# Reading a minibinder's interface with a flavin reductase-like protein

The starting design is a 65-residue minibinder that lays its third helix against a flavin reductase-like domain-containing protein from Corynebacterium.

Target sequence: MTMREEVTSAQLRSAAGMFPSGVTVVTTRANGVDYGMTISAFASLSLEPAMVMVSIESTSHTLPHLAPGKPIAVSVLSDVQLEHAVQFARHVDDRFAGVPIRREGPADVPVLEQAAAYFVGTVADWAQGGDHTIVTILVEDCGVDVTREPLHYHQGRLS

Starting binder: MSFAARLNREPTPEELKEAEAIVNEEFEKNGKPPFVYDPNGDASEKRMQRKLIYAVADYYEEQNQ

The two are predicted to dock like this:
Amino acid sequence: MTMREEVTSAQLRSAAGMFPSGVTVVTTRANGVDYGMTISAFASLSLEPAMVMVSIESTSHTLPHLAPGKPIAVSVLSDVQLEHAVQFARHVDDRFAGVPIRREGPADVPVLEQAAAYFVGTVADWAQGGDHTIVTILVEDCGVDVTREPLHYHQGRLS
Amino acid sequence: MSFAARLNREPTPEELKEAEAIVNEEFEKNGKPPFVYDPNGDASEKRMQRKLIYAVADYYEEQNQ
């Protein structure tokens, strides 16, 4: 009989942190109000149809605004947006204060102007992944700013 | 010891204040409002705040060397 100790959160974070990632801000607009949150758990998902996904803790106060059918954008942060990464992780009255944005799509979803890349679309579905919800996104528009370098996150460090 | 090395445990209040002080000195220089760790956020917000404040503090310390 082989008994294995459960993986601790610290073990998981340490191993997962070896995988370099970017940093994104996920946004939407509902009833005239903008919502946004910083997410590092982003991945491309499908080429046909064009889809990406983000993983969001299931208890997040932003998640209800990202239900299937809701408009959504993902801004891939650039190396000049370190303070925006922090700002959209805060619980404050206006996460968008002082943040240059443009409006996209028929729902006027905010997209961060200084981003290295962006995706705009519609939430296709939710899928449960333990204590997180995977939000899949049908991409309706996307682009890059080739003059911007993405913000990198690796082993607890930004660069 | 860099702040990044402490990612695998809960920070002490003193460690959070140390990281905040480094970040906020730079934010003030750039005319940005200060970051203050918000313990009233949801679990996702709190986790992301801890992850980022350390990474940002380390970033600025490297820039000032």
């Amino acid at each position: 009989m082989t008994m294995r100790e459960e993986v601790t959160s610290a073990q998981l974070r340490s191993a997962a942190g070896m995988f370099p990632s970017g940093v994104t801000v996920v946004t939407t607009r509902a009833n005239g109000v903008d919502y946004g949150m910083t997410i590092s758990a982003f991945a491309s998902l499908s080429l046909e149809p064009a889809m990406v996904m983000v993983s969001i803790e299931s208890t997040s106060h932003t998640l209800p605004h990202l239900a299937p059918g809701k408009p959504i954008a993902v801004s891939v942060l650039s190396d000049v947006q370190l303070e925006h990464a922090v700002q959209f992780a805060r619980h404050v009255d206006d996460r968008f204060a002082g943040v240059p944005i443009r409006r996209e799509g028929p729902a006027d979803v905010p997209v961060l102007e200084q981003a290295a890349a962006y995706f705009v679309g519609t939430v296709a579905d939710w899928a449960q992944g333990g204590d997180h919800t995977i939000v899949t996104i049908l991409v309706e528009d996307c682009g890059v700013d080739v003059t911007r370098e993405p913000l990198h996150y690796h082993q607890g460090r930004l660069s | 010891m860099s702040f990044a090395a402490r990612l695998n445990r809960e920070p002490t209040p003193e460690e959070l204040k140390e990281a905040e002080a480094i970040v906020n000195e730079e934010f003030e220089k750039n005319g940005k409002p200060p970051f203050v760790y918000d313990p009233n956020g949801d679990a996702s917000e709190k986790r992301m705040q801890r992850k980022l404040i350390y990474a940002v503090a380390d970033y600025y310390e490297e820039q000032n060397q």

Along that helix, the binder's Met48, Leu52, Ala55 and Val56 cover a largely nonpolar stretch of the target that includes Thr38, Leu82, Ala85, Val86, Ala89 and Leu158. Salt bridges flank it, joining binder Glu45, Arg47 and Glu62 to target Arg95, Glu57 and Arg157, respectively. All structures and binding changes here are computed, and none has been checked by experiment. Each variant is compared with its parent, the best design so far.

## S2E and E45L

How do S2E and E45L alter the interaction? It is predicted to diminish. Binder Ser2 only grazes the target, but Glu45 hydrogen-bonds to the target's His91 and pairs with its Arg95. Leucine can do neither, a plausible cause, though the variant cannot be placed reliably.

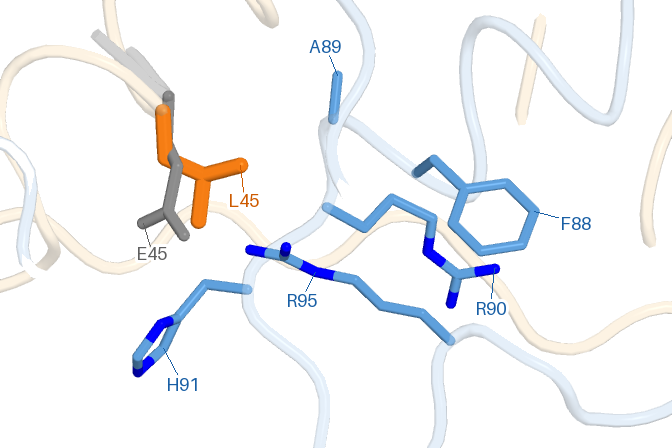
E45L, with the old side chain gray, the new one orange, and target residues including His91 and Arg95 blue. Dashes in these pictures mark polar contacts in a single prediction; the description keeps to bonds found in a majority of the models.

## K32R, A55M and E62K

Would you expect K32R, A55M and E62K to help the binder engage? No, they are expected to hinder it. Methionine may crowd the spot where binder Ala55 meets target Arg157 and Leu158, while Lys62 would face that arginine with a like charge. Without a dependable pose, both ideas remain inferences.

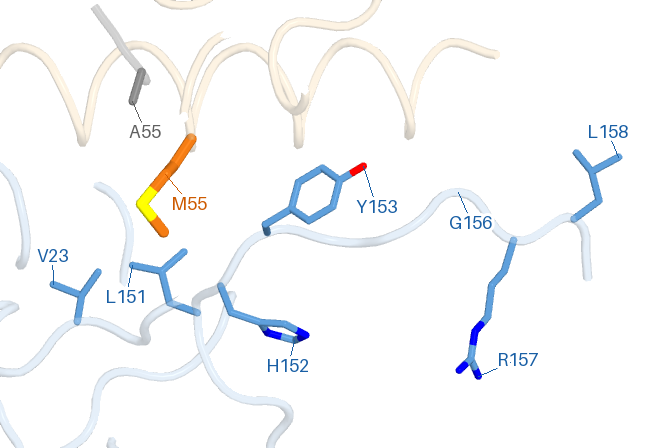
A55M beside target Tyr153, Arg157 and Leu158.

## I22E and M48E

Would I22E and M48E make the design bind any differently? Yes, more weakly, by prediction. Binder Ile22 has no lasting target contact, whereas Met48 rests on target Thr38 and Ala89. The new arrangement is uncertain, but burying a charge there is probably costly.

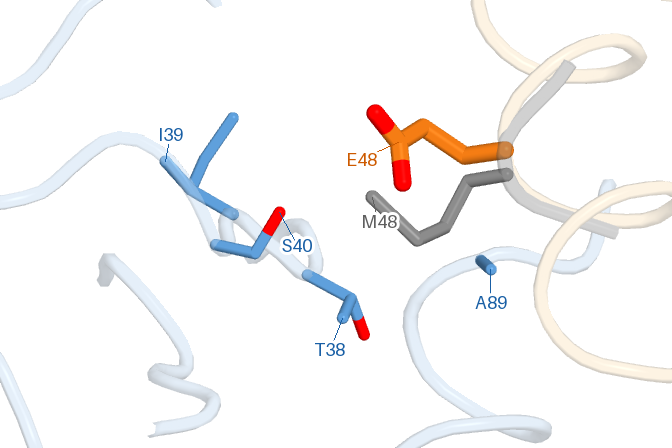
M48E beside target Thr38 and Ala89.

## S2E, A55M and E62F

How would S2E, A55M and E62F change engagement? They weaken it in the model, and no trustworthy pose emerges. Phenylalanine cannot keep binder Glu62's salt bridge to target Arg157, and methionine may again be too large at position 55.

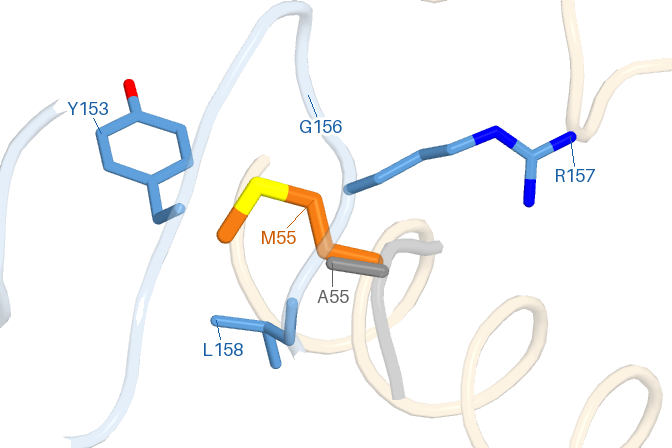
A55M with target Gly156, Arg157 and Leu158.

## D38V and Y60A

What do D38V and Y60A do to the interaction? The computed interaction is diminished. In the parent, Asp38 lies against target His91 and Tyr60 against target Leu82. Removing the aromatic ring may sacrifice useful packing, although the variant's placement is unresolved.

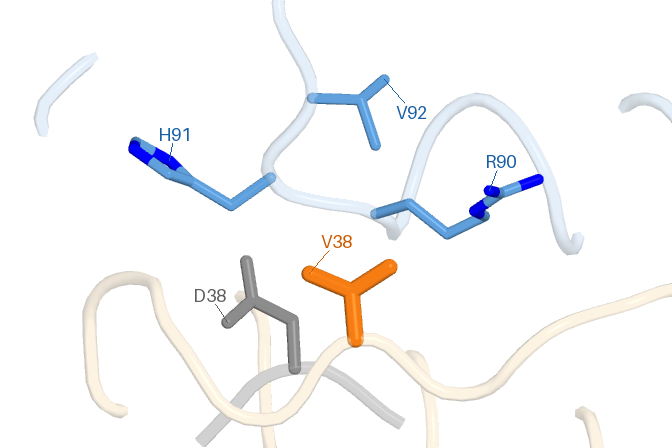
D38V near target Arg90, His91 and Val92.

## K32F and S44G

Should K32F and S44G help the binder engage? Yes, the predicted gain is large. Binder Lys32 had no steady partner, but Phe32 leans on target Glu83. Gly44 keeps only a faint touch on target Glu57, which serine held through packing and a backbone hydrogen bond. Elsewhere, binder Pro33 and Gln49 gain hydrogen bonds to target Arg90 and Ala89. Added surface and a more flexible helix start may both contribute, and both swaps carry forward.

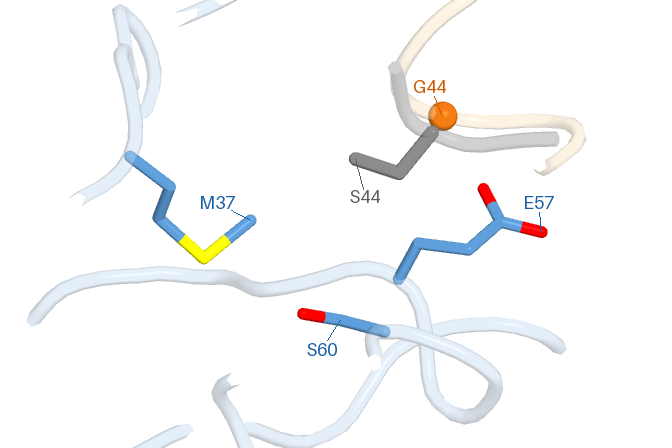
S44G near target Met37, Glu57 and Ser60.

## P33Q and E45Q

Would P33Q and E45Q leave binding any different from this new parent's? Yes, it is modelled as weaker. Binder residue 33 loses its backbone hydrogen bond to target Arg90. Gln45 still touches target His91 but gives up the hydrogen bond there and the salt bridge to Arg95, suggesting that these polar links matter.

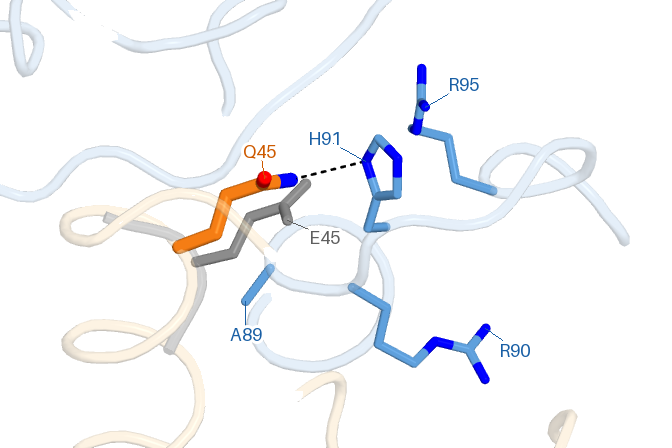
E45Q beside target His91 and Arg95.

## L7Q and Y60M

How would L7Q and Y60M change engagement? They are predicted to weaken it sharply. Binder Leu7 only brushes the target, while Tyr60 now hydrogen-bonds to target Glu83. Methionine lacks the hydroxyl for that, but with no reliable pose the size of the drop is unexplained.

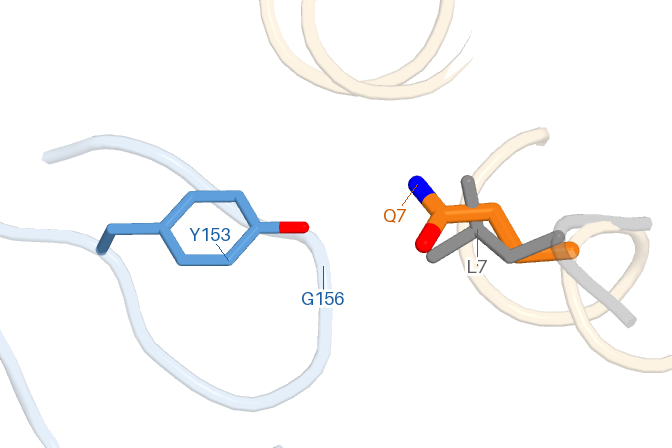
L7Q near target Tyr153 and Gly156.

## F35L, K51R and E62D

How do F35L, K51R and E62D alter the interaction? It is greatly diminished in the prediction. The parent's Phe35 covers target Val86, its Lys51 hydrogen-bonds to target Ser40, and its Glu62 reaches target Arg157. Each swap preserves chemical class, so shape and reach may matter, though the variant's geometry is uncertain.

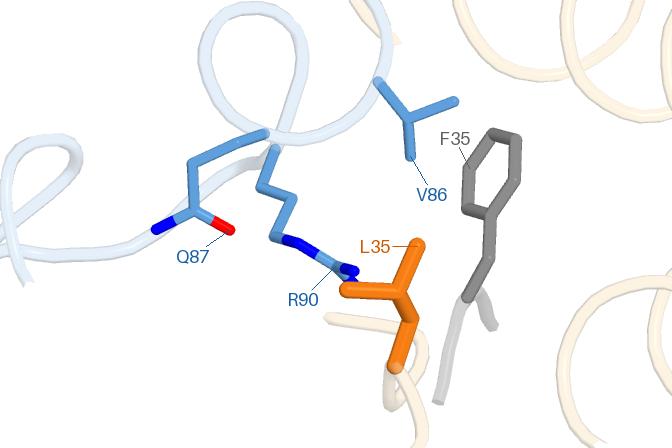
F35L, with the variant laid onto the earlier design's pose, near target Val86, Gln87 and Arg90.

## V36I, G41Y and K51A

Would you expect V36I, G41Y and K51A to help? No, they are expected to hinder engagement severely. Binder Ile36 finds no steady contact, while Tyr41 gains contacts with target His91 and Arg95. However, binder Glu45 loses its hold on His91, and Ala51 cannot hydrogen-bond to target Ser40. The tyrosine may be displacing a better partner.

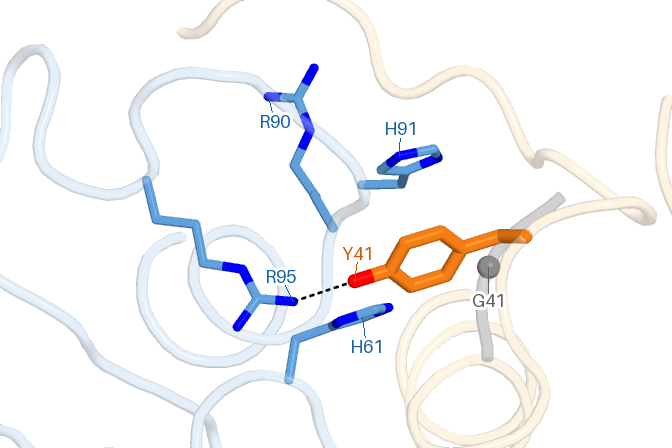
G41Y among target His61, His91 and Arg95.

## D42N and E45Q

Would D42N and E45Q make the design bind differently? Yes, far more weakly, as computed. Binder Asn42 gains a hydrogen bond to target Thr59, but the salt bridges from binder positions 45 and 47 to target Arg95 and Glu57 disappear. Neutral amides seem poor substitutes for acids here.

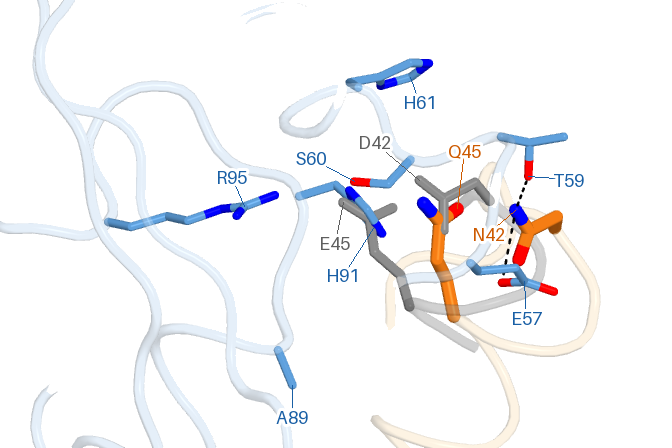
E45Q and D42N with target Thr59, His91 and Arg95.

## N30R and L52M

How would N30R and L52M change engagement? They strengthen it in the model. Binder Arg30 forms a salt bridge with target Glu83, which asparagine scarcely reached. Met52 keeps leucine's contacts with target Ala85 and Val86 and extends to Thr38 and Tyr153, perhaps because its flexible chain fills the space better. The pair joins the parent.

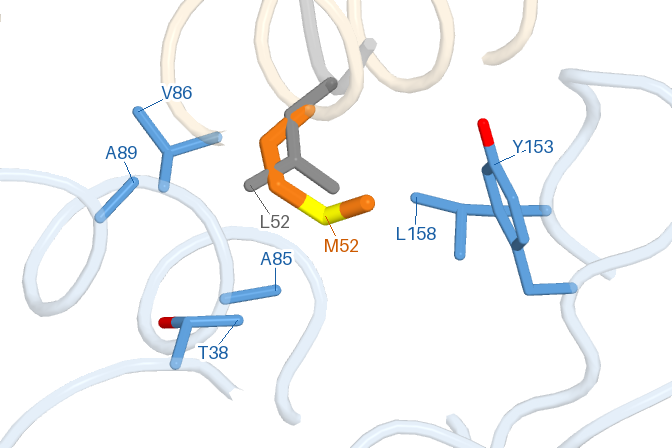
L52M among target Thr38, Ala85, Val86 and Tyr153.

## A55G and Y59R

What do A55G and Y59R do to the interaction? It is predicted to diminish. Binder Gly55 loses alanine's snug contact with target Arg157 and Leu158 and may loosen the helix. Arg59 still meets target Leu82 and adds Ser159, but a charged group may suit that leucine less than a ring does.

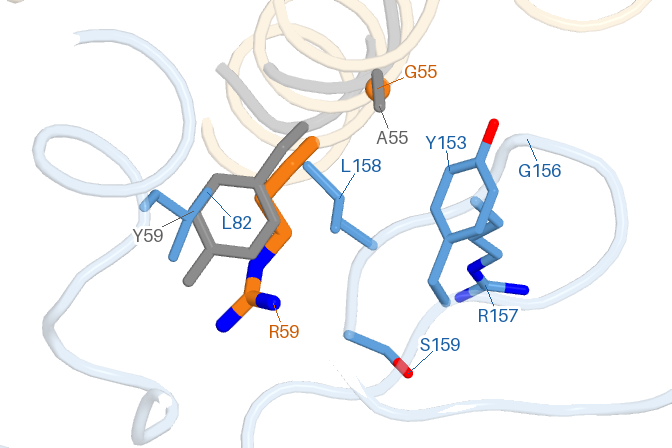
Y59R and A55G with target Leu82, Arg157, Leu158 and Ser159.

## E45I and E62D

Should E45I and E62D help the binder engage? No, they are expected to hinder it. Binder Asp62 retains the salt bridge to target Arg157. Ile45 stays against target His91 but cannot make this parent's hydrogen bond from Glu45 to target His61, which may account for the loss.

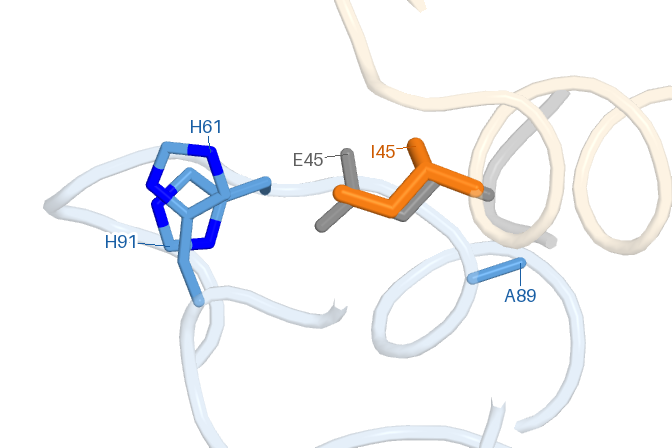
E45I beside target His61, Ala89 and His91.

## Q49M, Y54F and Y59R

Would Q49M, Y54F and Y59R leave binding any different? Yes, it is predicted to be much weaker. Binder residue 49 still meets target Ala89 and Arg90, residue 59 still meets target Leu82, and residue 54 has no steady contact either way. Binder Val36 loses its backbone bond to Arg90, but the contacts hardly explain so large a fall.

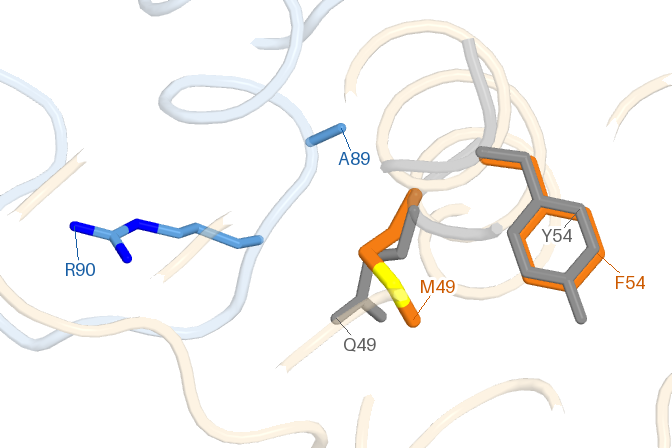
Q49M and Y54F with target Ala89 and Arg90.

## N8Q, Q49M and V56A

How would N8Q, Q49M and V56A change engagement? They leave it about unchanged in the model. Binder Gln8 remains peripheral, Met49 adds contact with target His91, and Ala56 largely withdraws from target Leu82 and Val86. Binder Arg47 also loses its salt bridge, so gains and losses may cancel.

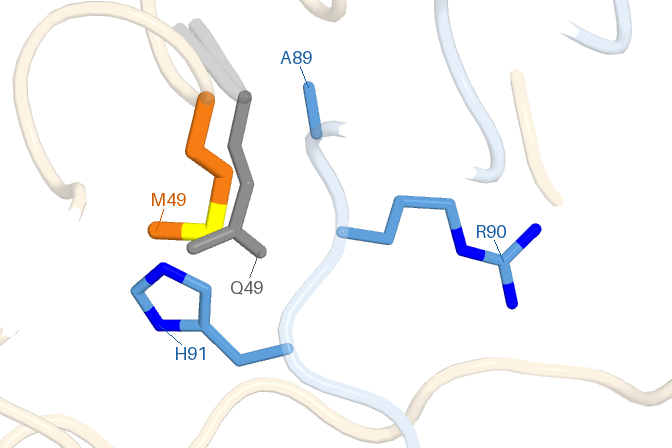
Q49M beside target Ala89, Arg90 and His91.

## K17A, Q49M and V56A

How do K17A, Q49M and V56A alter the interaction? The computed interaction is enhanced, and all three are kept. Binder Met49 lies on target Ala89 and Arg90, as glutamine did. Ala56 again retreats, perhaps making room, since binder Met52 and Tyr60 gain packing against target Ala89 and Leu82. Binder position 17 has no steady target contact before or after, so direct contacts do not show what K17A contributes.

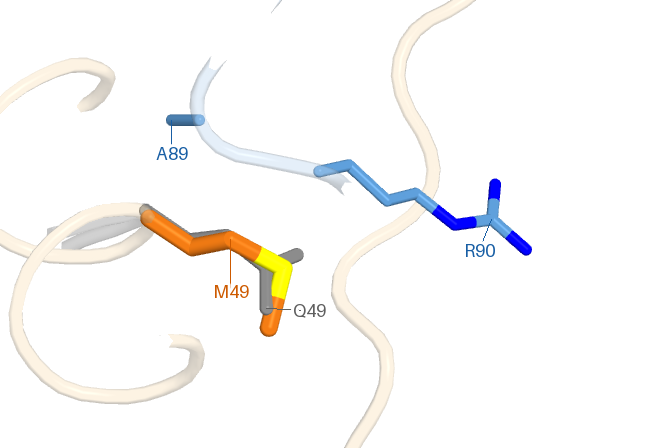
Q49M against target Ala89 and Arg90.

## What this target wants

The best design carries K17A, N30R, K32F, S44G, Q49M, L52M and V56A. It is predicted to bind far better than the start, with a confidently modelled interface.

Final binder: MSFAARLNREPTPEELAEAEAIVNEEFEKRGFPPFVYDPNGDAGEKRMMRKMIYAAADYYEEQNQ

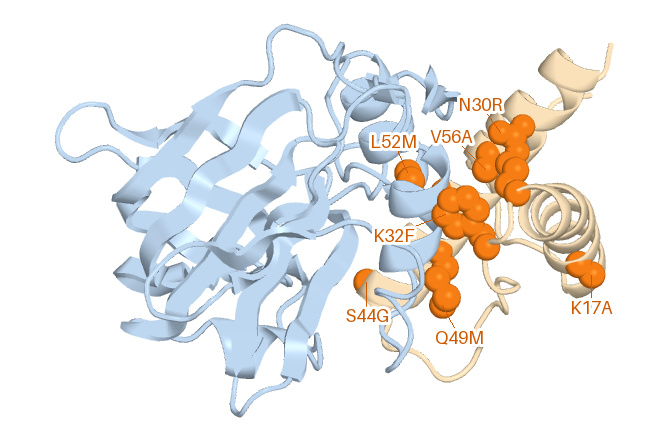
The whole final complex, with the target pale blue, the binder pale orange, and side chains that differ from the start as orange spheres.

The predictions favor a nonpolar center on the binder's third helix: methionines at 48, 49 and 52 over the target surface around Thr38, Val86 and Ala89, a small alanine at 55, and tyrosines at 59 and 60 against target Leu82. Around it, they favor binder Arg30 and Phe32 at target Glu83, Phe35 at target Val86, and Lys51 along target Tyr153. The edges suit charged side chains, with binder Glu45 beside target His91, Arg47 opposite target Glu57, and Glu62 opposite target Arg157.

They disfavor designs that replace binder Glu45, Lys51, Glu62, Tyr59 or Tyr60, put a charge at 48, or make position 55 larger or smaller. Because every swap comes with others, these preferences are inferred from combinations, and none is established on its own.